# Designing a minibinder against a DUF4279 protein

An arginine on one strand of the target marked the site, with further arginines nearby and a lysine-bearing loop alongside. The target was a DUF4279 domain-containing protein from Pseudomonadota, and the binder was a helical protein of 71 residues. All structures and binding changes described here were computed, and none was confirmed by measurement.

Target sequence: MSSLSVRTKSVSLTFRGFDLTAEEVVALVGVAASRLGNRGEPVKPGVKTRLTRSYAIFSLDFLNDYELCEMLPALLTHLGGVNHLCQLQSHIQPEFSEIHFDLPVAASDESQEGYLSTTVIADVFQLKASLSFGFF

Starting binder: MTLREALRELFPDDPDAAEELFQLIAKSEGSEEEAEELFYQYLDALPSGQMDPKSFRALRALREYVRARNQ

Folding the sequences together gives this model.
Amino acid sequence: MSSLSVRTKSVSLTFRGFDLTAEEVVALVGVAASRLGNRGEPVKPGVKTRLTRSYAIFSLDFLNDYELCEMLPALLTHLGGVNHLCQLQSHIQPEFSEIHFDLPVAASDESQEGYLSTTVIADVFQLKASLSFGFF
Amino acid sequence: MTLREALRELFPDDPDAAEELFQLIAKSEGSEEEAEELFYQYLDALPSGQMDPKSFRALRALREYVRARNQ
Repeated sequence: MSSLSVRTKSVSLTFRGFDLTAEEVVALVGVAASRLGNRGEPVKPGVKTRLTRSYAIFSLDFLNDYELCEMLPALLTHLGGVNHLCQLQSHIQPEFSEIHFDLPVAASDESQEGYLSTTVIADVFQLKASLSFGFF
Repeated sequence: MTLREALRELFPDDPDAAEELFQLIAKSEGSEEEAEELFYQYLDALPSGQMDPKSFRALRALREYVRARNQ
């Protein structure tokens, strides 16, 4: 669950599909997850659908005028840096790592333009992460 | 493509999950943000384990559904 979810501009890193508990992964990363869950638990309280994989999502929210190019660097710094995360990822061994941006288009008067630098692109590749965008 | 159809494509081997999600969204009467939160919660149950083109088509269908409902 992105935290009440897609109205704020945000970037997240998700680790998904690991054998540790989500709580153990959060403890290794050392900062609070915005959402977590363990394989076999209900998707949310009271539903029949069950998680097929454990996951942990680490997210930062930004004011809509925050520079797009600074969002992922801020998240990675918040999480201890890309080298730290890669070491943790080797230990956690997630099936999937995902970096996801939620950017306001219809929901904001602020233009959303920017770029991802070659350094940021290299960090995404180093993390073996998919890169996805939602425009709300 | 209707929201129900898009959710069925997203959960091809679990039509009960697709229908459960659809009913939650339909009953929510909530904002687009609330509906998207429900959607993202169910993505964590995806067989694929990550977002893909079906996920984005379903998200588009969800936004169209909610916007039409909310006028």

Each variant was made from the template, meaning the best design up to that point, and compared with it.

## Helix 2 and the target's loop

The first variant combined leucine in place of Glu20, leucine in place of Glu33, alanine in place of Leu38 and phenylalanine in place of Leu46. Checked in silico, it looked like a large downgrade. These residues had met the target's Val47 to Thr49 stretch, Arg7, Lys44, and Thr52 and Arg53, respectively. The variant could not be placed reliably, and no single substitution could be blamed.

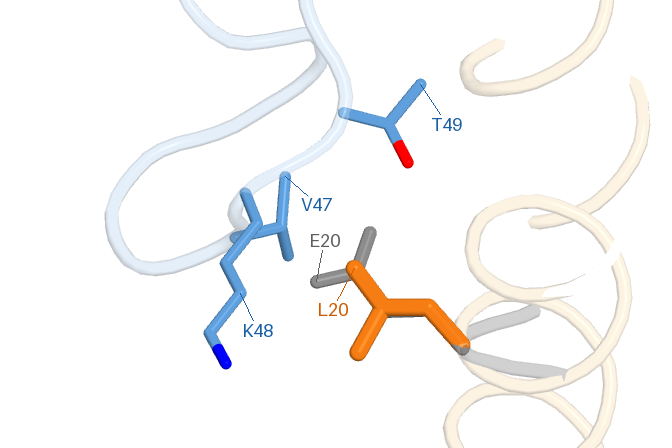
Leucine in place of Glu20, laid onto the template's pose near the target's Val47, Lys48 and Thr49, with the old side chain gray, the new one orange and target residues blue. The close-ups each come from a single predicted structure, whose polar contacts are dashed; the text counts only contacts that most of the models share.

The variant with glutamine in place of Glu20 was predicted to bind worse. Glutamate had rested against the target's Val47 and Lys48, hydrogen-bonding to the backbone of Lys48 and Thr49 and to the Thr49 side chain. Glutamine kept the Val47 contact and the side-chain bond but lost the rest, suggesting that a carboxylate suited this loop's backbone NH groups better than a neutral amide.

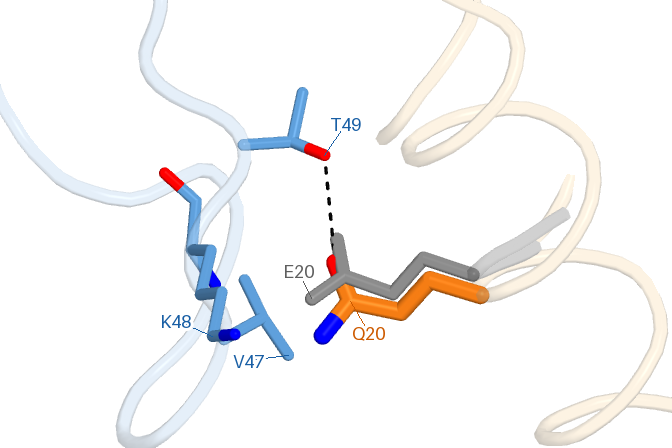
Glutamine in place of Glu20, beside the target's Val47, Lys48 and Thr49.

When phenylalanine was introduced in place of Glu20, predicted binding declined sharply. No dependable pose emerged, plausibly because the ring could not replace glutamate's hydrogen bonds.

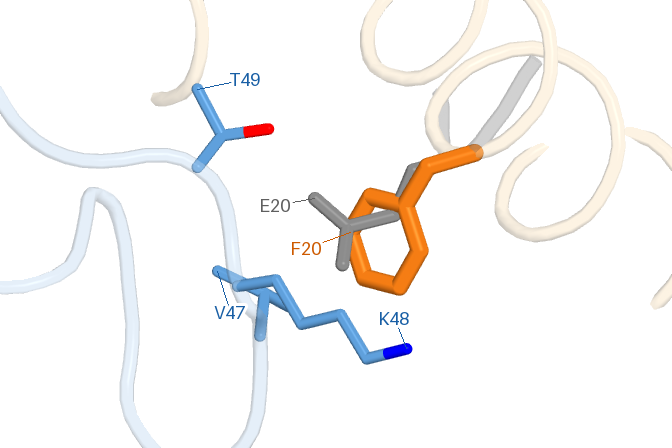
Phenylalanine in place of Glu20, laid onto the template's pose near the target's Val47, Lys48 and Thr49.

## Helix 3 and the binder's loop

With leucine in place of Tyr42, the modelled binder engaged the target less well. Tyrosine had lain against the target's Val43 and Thr49, whereas leucine reached only Val43. The longer aromatic side chain seemed necessary to span both.

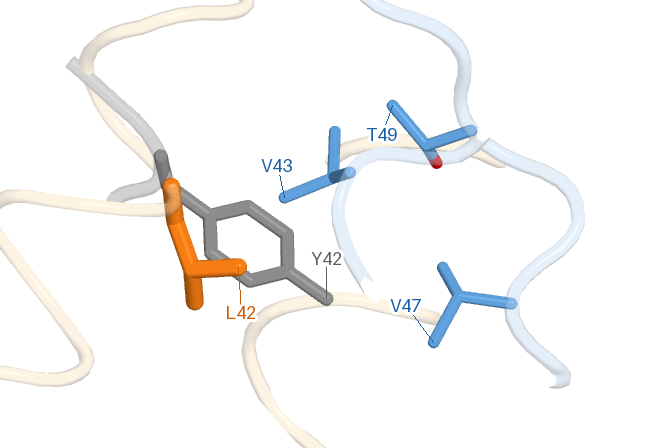
Leucine in place of Tyr42, with the target's Val43, Val47 and Thr49.

Methionine in place of Glu33 gave an about equally effective binder in the prediction. Both side chains leaned on the target's Arg7, so that contact apparently did not require a charge.

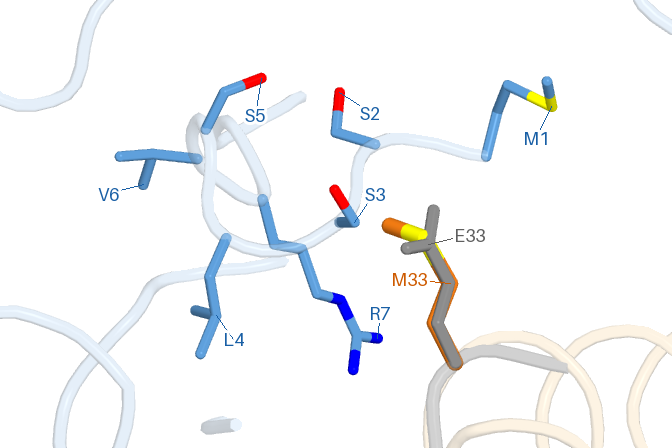
Methionine in place of Glu33, with the target's Met1 through Arg7.

The model said alanine in place of Gly49 left interface strength about the same. Alanine kept the backbone hydrogen bond to the target's Arg16 and added contact with Arg16, Arg53 and Phe96, without evident benefit. The template remained the starting design.

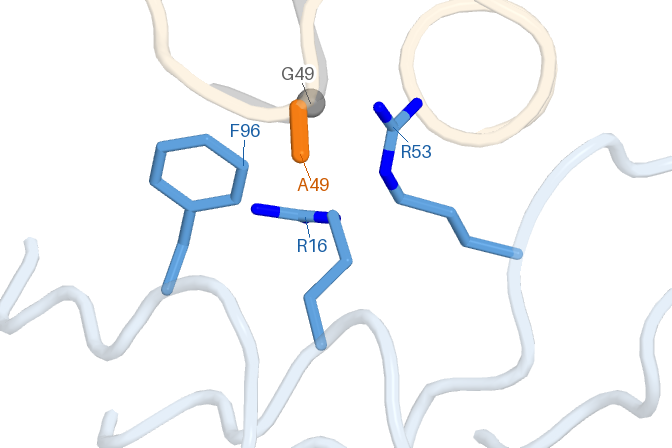
Alanine in place of Gly49, among the target's Arg16, Arg53 and Phe96.

Isoleucine in place of Gln41 looked like an upgrade in silico. Glutamine had touched the target's Arg35, while isoleucine settled against Val43. This hydrophobic pairing may have outweighed the loss of a backbone hydrogen bond between the binder's Leu46 and the target's Thr52. The variant became the template.

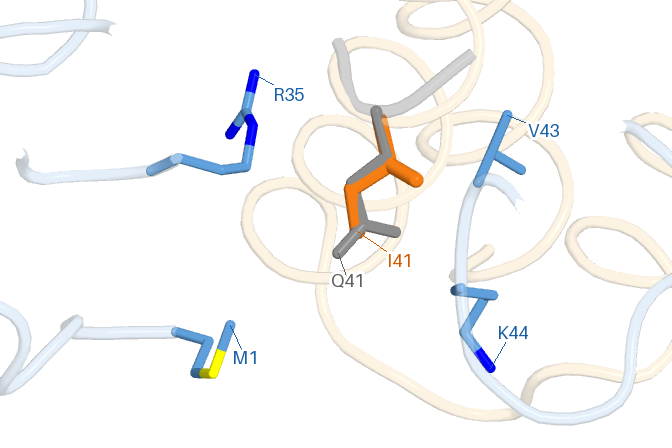
Isoleucine in place of Gln41, with the target's Met1, Arg35, Val43 and Lys44.

## Across helices 2, 3 and 4

The next variant, with isoleucine in place of Ala17, valine in place of Glu20, phenylalanine in place of Tyr40 and tryptophan in place of Phe56, was expected to bind far worse. It had no trustworthy pose. Ala17 had sat against the target's Thr49, while Tyr40 and Phe56 had only grazed the target. Losing Glu20 was a plausible cause, although this variant did not isolate it.

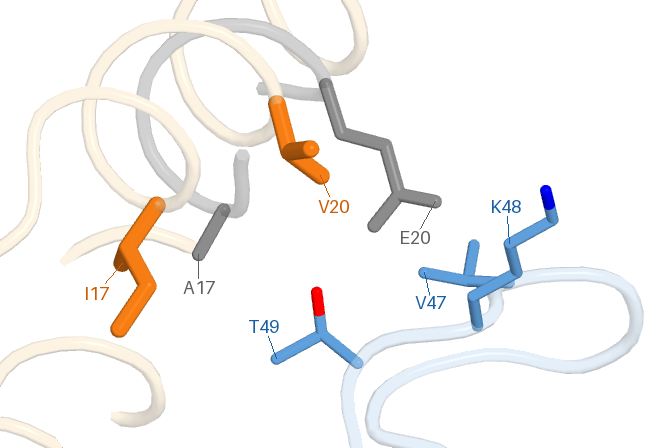
Valine in place of Glu20 and isoleucine in place of Ala17, near the target's Val47, Lys48 and Thr49.

## Helix 3 and the target's arginines

When glutamate was introduced in place of Asp44, predicted binding improved. Aspartate had formed salt bridges with the target's Arg16 and Arg35 and a hydrogen bond with Tyr55. Glutamate kept only the Arg16 bridge from these, but lay against Arg16, Leu51 and Tyr55, and its backbone bonded to Thr52. The binder's Leu46 and Ser48 also gained backbone bonds to the target's Thr52 and Arg53, respectively. The extra methylene seemed to let this region seat more closely, and the variant became the template.

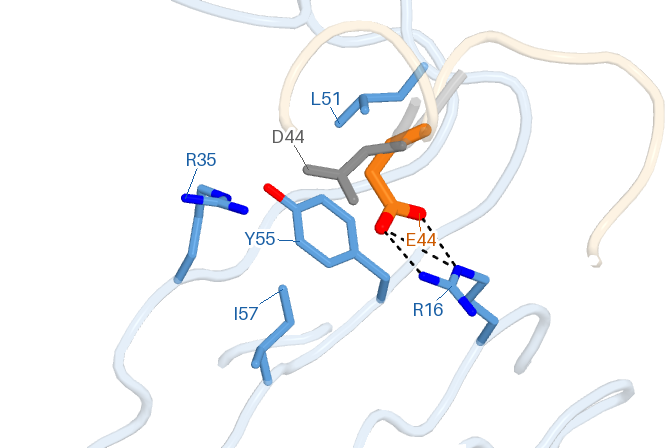
Glutamate in place of Asp44, with the target's Arg16, Arg35, Leu51, Tyr55 and Ile57.

With glycine in place of Glu37, the target was engaged about as well as before in the model. Neither residue made a lasting contact, and small shifts elsewhere, including the binder's Tyr40 meeting the target's His100, brought no net change.

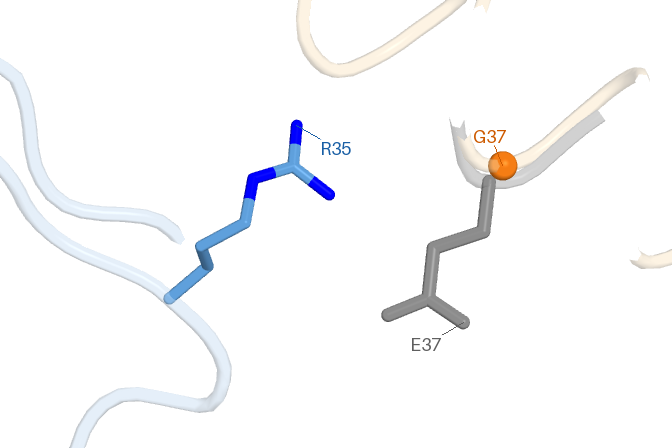
Glycine in place of Glu37, near the target's Arg35.

Aspartate in place of Glu37 likewise gave a binder predicted to be about equally effective. It too held no steady contact, consistent with a position contributing little.

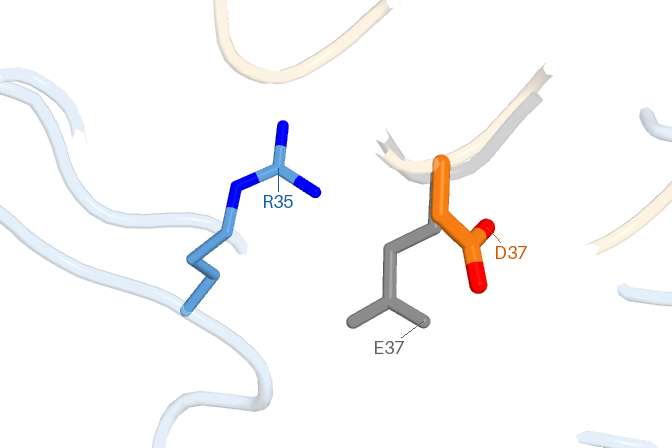
Aspartate in place of Glu37, near the target's Arg35.

The model said aspartate in place of Glu33 left the interface about as strong. It kept the contact with the target's Arg7 and added a salt bridge, yet like methionine it made little difference. None of these last three substitutions was carried forward.

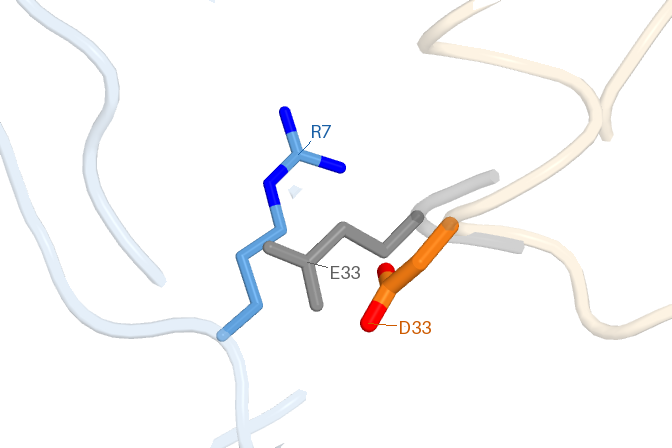
Aspartate in place of Glu33, beside the target's Arg7.

Checked in silico, glutamine in place of Glu44 looked like a downgrade. It still touched the target's Tyr55, but exchanged the Arg16 salt bridge for hydrogen bonding and lost Leu51 and Thr52. New contacts elsewhere, including a salt bridge from the binder's Glu37 to the target's Arg35, did not compensate. Together with the aspartate result, this suggested that both charge and length mattered.

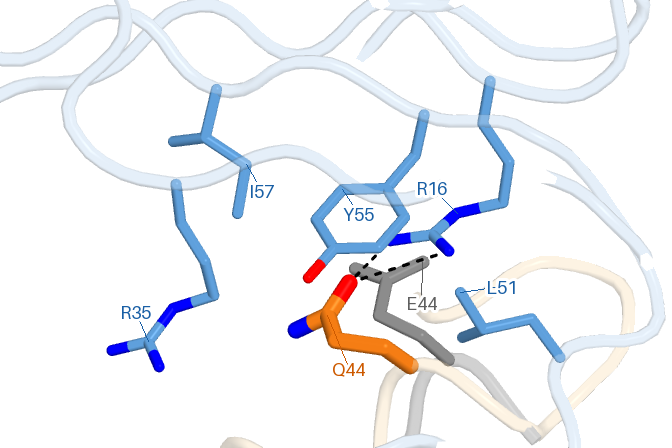
Glutamine in place of Glu44, with the target's Arg16, Arg35, Leu51, Tyr55 and Ile57.

## Both loops and their neighbours

The variant with glutamine in place of Ala45 was predicted to bind far worse. Alanine had only brushed the target's loop. Glutamine reached the target's Leu51, while the binder's Glu44 lost its hold on Leu51 and Thr52. The larger side chain may have displaced its neighbour.

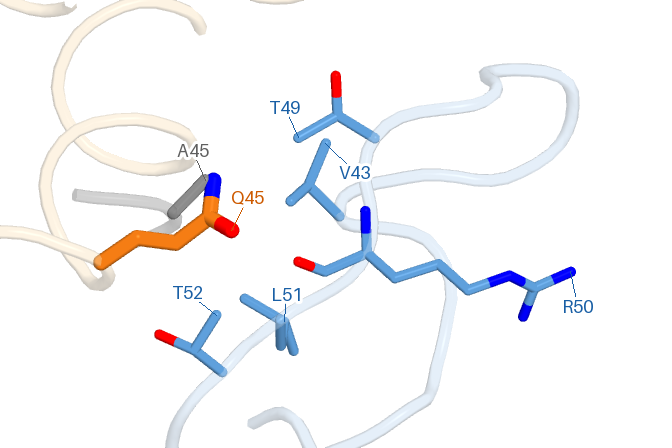
Glutamine in place of Ala45, with the target's Val43 and Thr49 through Thr52.

When lysine was introduced in place of Glu20, computed binding fell steeply. The hydrogen bonds disappeared, leaving only a glancing contact with the target's Val47. A positive amine was presumably ill suited to backbone NH groups and the nearby target Lys48.

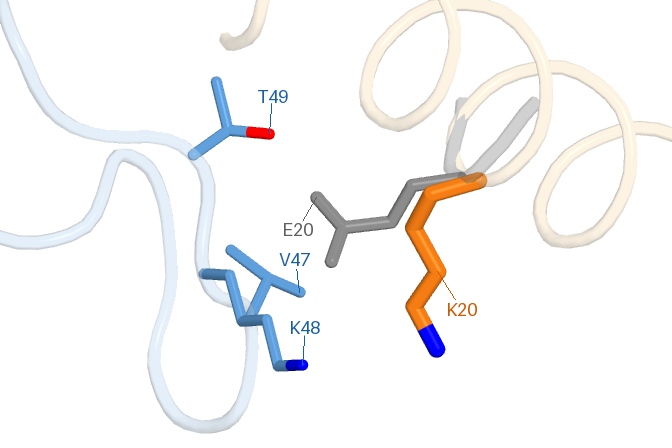
Lysine in place of Glu20, beside the target's Val47, Lys48 and Thr49.

With histidine in place of Tyr40, proline in place of Gly49, histidine in place of Gln50 and arginine in place of Pro53, the modelled binder engaged the target better. Proline nestled against the target's Arg16, Arg53 and Phe96, which glycine had only skimmed in this template. His50 loosened glutamine's contact with Phe96, His40 stayed marginal, and the binder's Arg53 made no lasting contact. A few contacts elsewhere were lost.

Proline might have helped by stiffening the loop, since alanine had reached the same residues without benefit, but no substitution could be credited alone. All four entered the template.

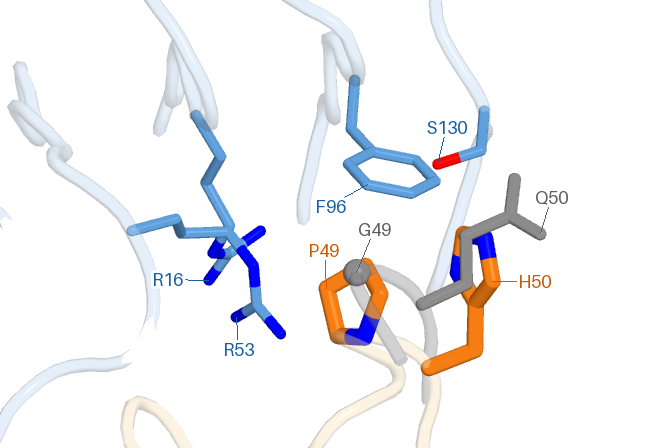
Proline in place of Gly49 and histidine in place of Gln50, with the target's Arg16, Arg53, Phe96 and Ser130.

Alanine in place of His40, tyrosine in place of Leu46, aspartate in place of Ser48 and valine in place of Pro49 together gave a much weaker predicted binder. Positions 40 and 48 remained marginal. Tyr46 lost the backbone bonds to the target's Thr52 and Arg53, and Val49 lost proline's contacts. The binder's loop appeared to have pulled away, though the responsible substitution was unclear.

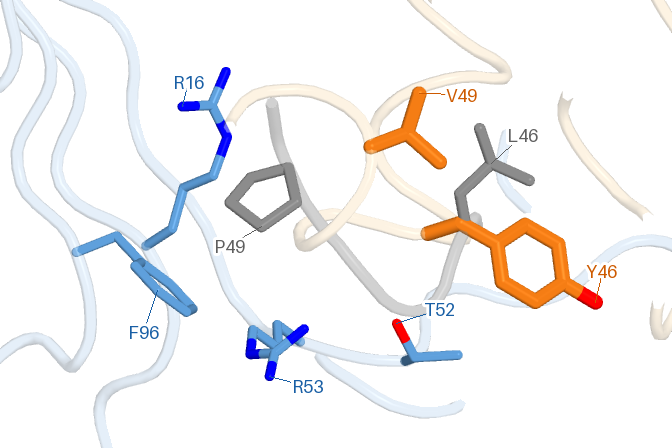
Tyrosine in place of Leu46 and valine in place of Pro49, with the target's Arg16, Thr52, Arg53 and Phe96.

The model said phenylalanine in place of Glu20, now on this later template, greatly weakened the interface. The ring touched the target's Val47 but made none of glutamate's hydrogen bonds, and the binder's Ala17 lost the target's Thr49. The gains accumulated elsewhere evidently could not cover this loss.

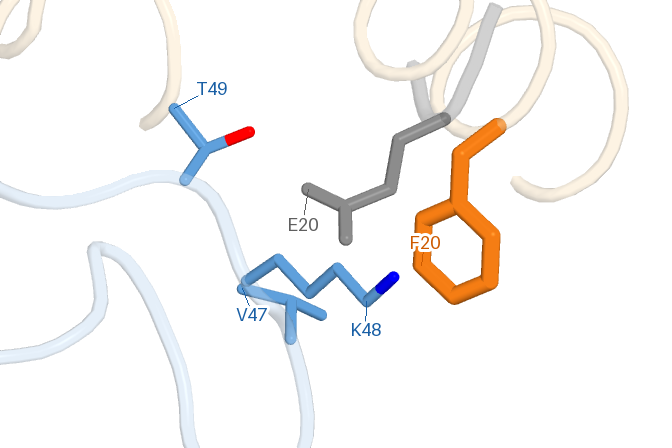
Phenylalanine in place of Glu20, beside the target's Val47, Lys48 and Thr49.

## The whole interface

The best design carried His40, Ile41, Glu44, Pro49, His50 and Arg53. It was predicted to bind far better than the start, with a confidently modelled interface.

Final binder: MTLREALRELFPDDPDAAEELFQLIAKSEGSEEEAEELFHIYLEALPSPHMDRKSFRALRALREYVRARNQ

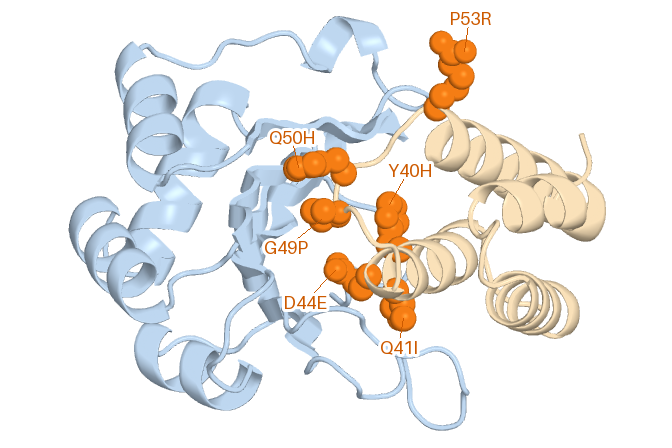
The final complex, with the target pale blue, the binder pale orange and side chains that differ from the start as orange spheres.

The predictions favored two glutamates on the binder: Glu20, hydrogen-bonded to the target's loop at Lys48 and Thr49, and Glu44, pairing with the target's Arg16 and Arg53 while lying against Leu51 and Tyr55. Between them, they favored hydrophobic Ile41 and aromatic Tyr42 against the target's Val43, and a small residue at position 45. The preferred binder loop kept its backbone bonds to the target's Thr52 and Arg53 and carried Pro49, although proline was never tested alone. Binder positions 33 and 37 tolerated the changes tried.

The predictions argued against neutral or positive replacements for Glu20, a shorter or uncharged residue at 44, a smaller side chain at 42, added bulk at 45, and changes that loosened the binder's loop from the target.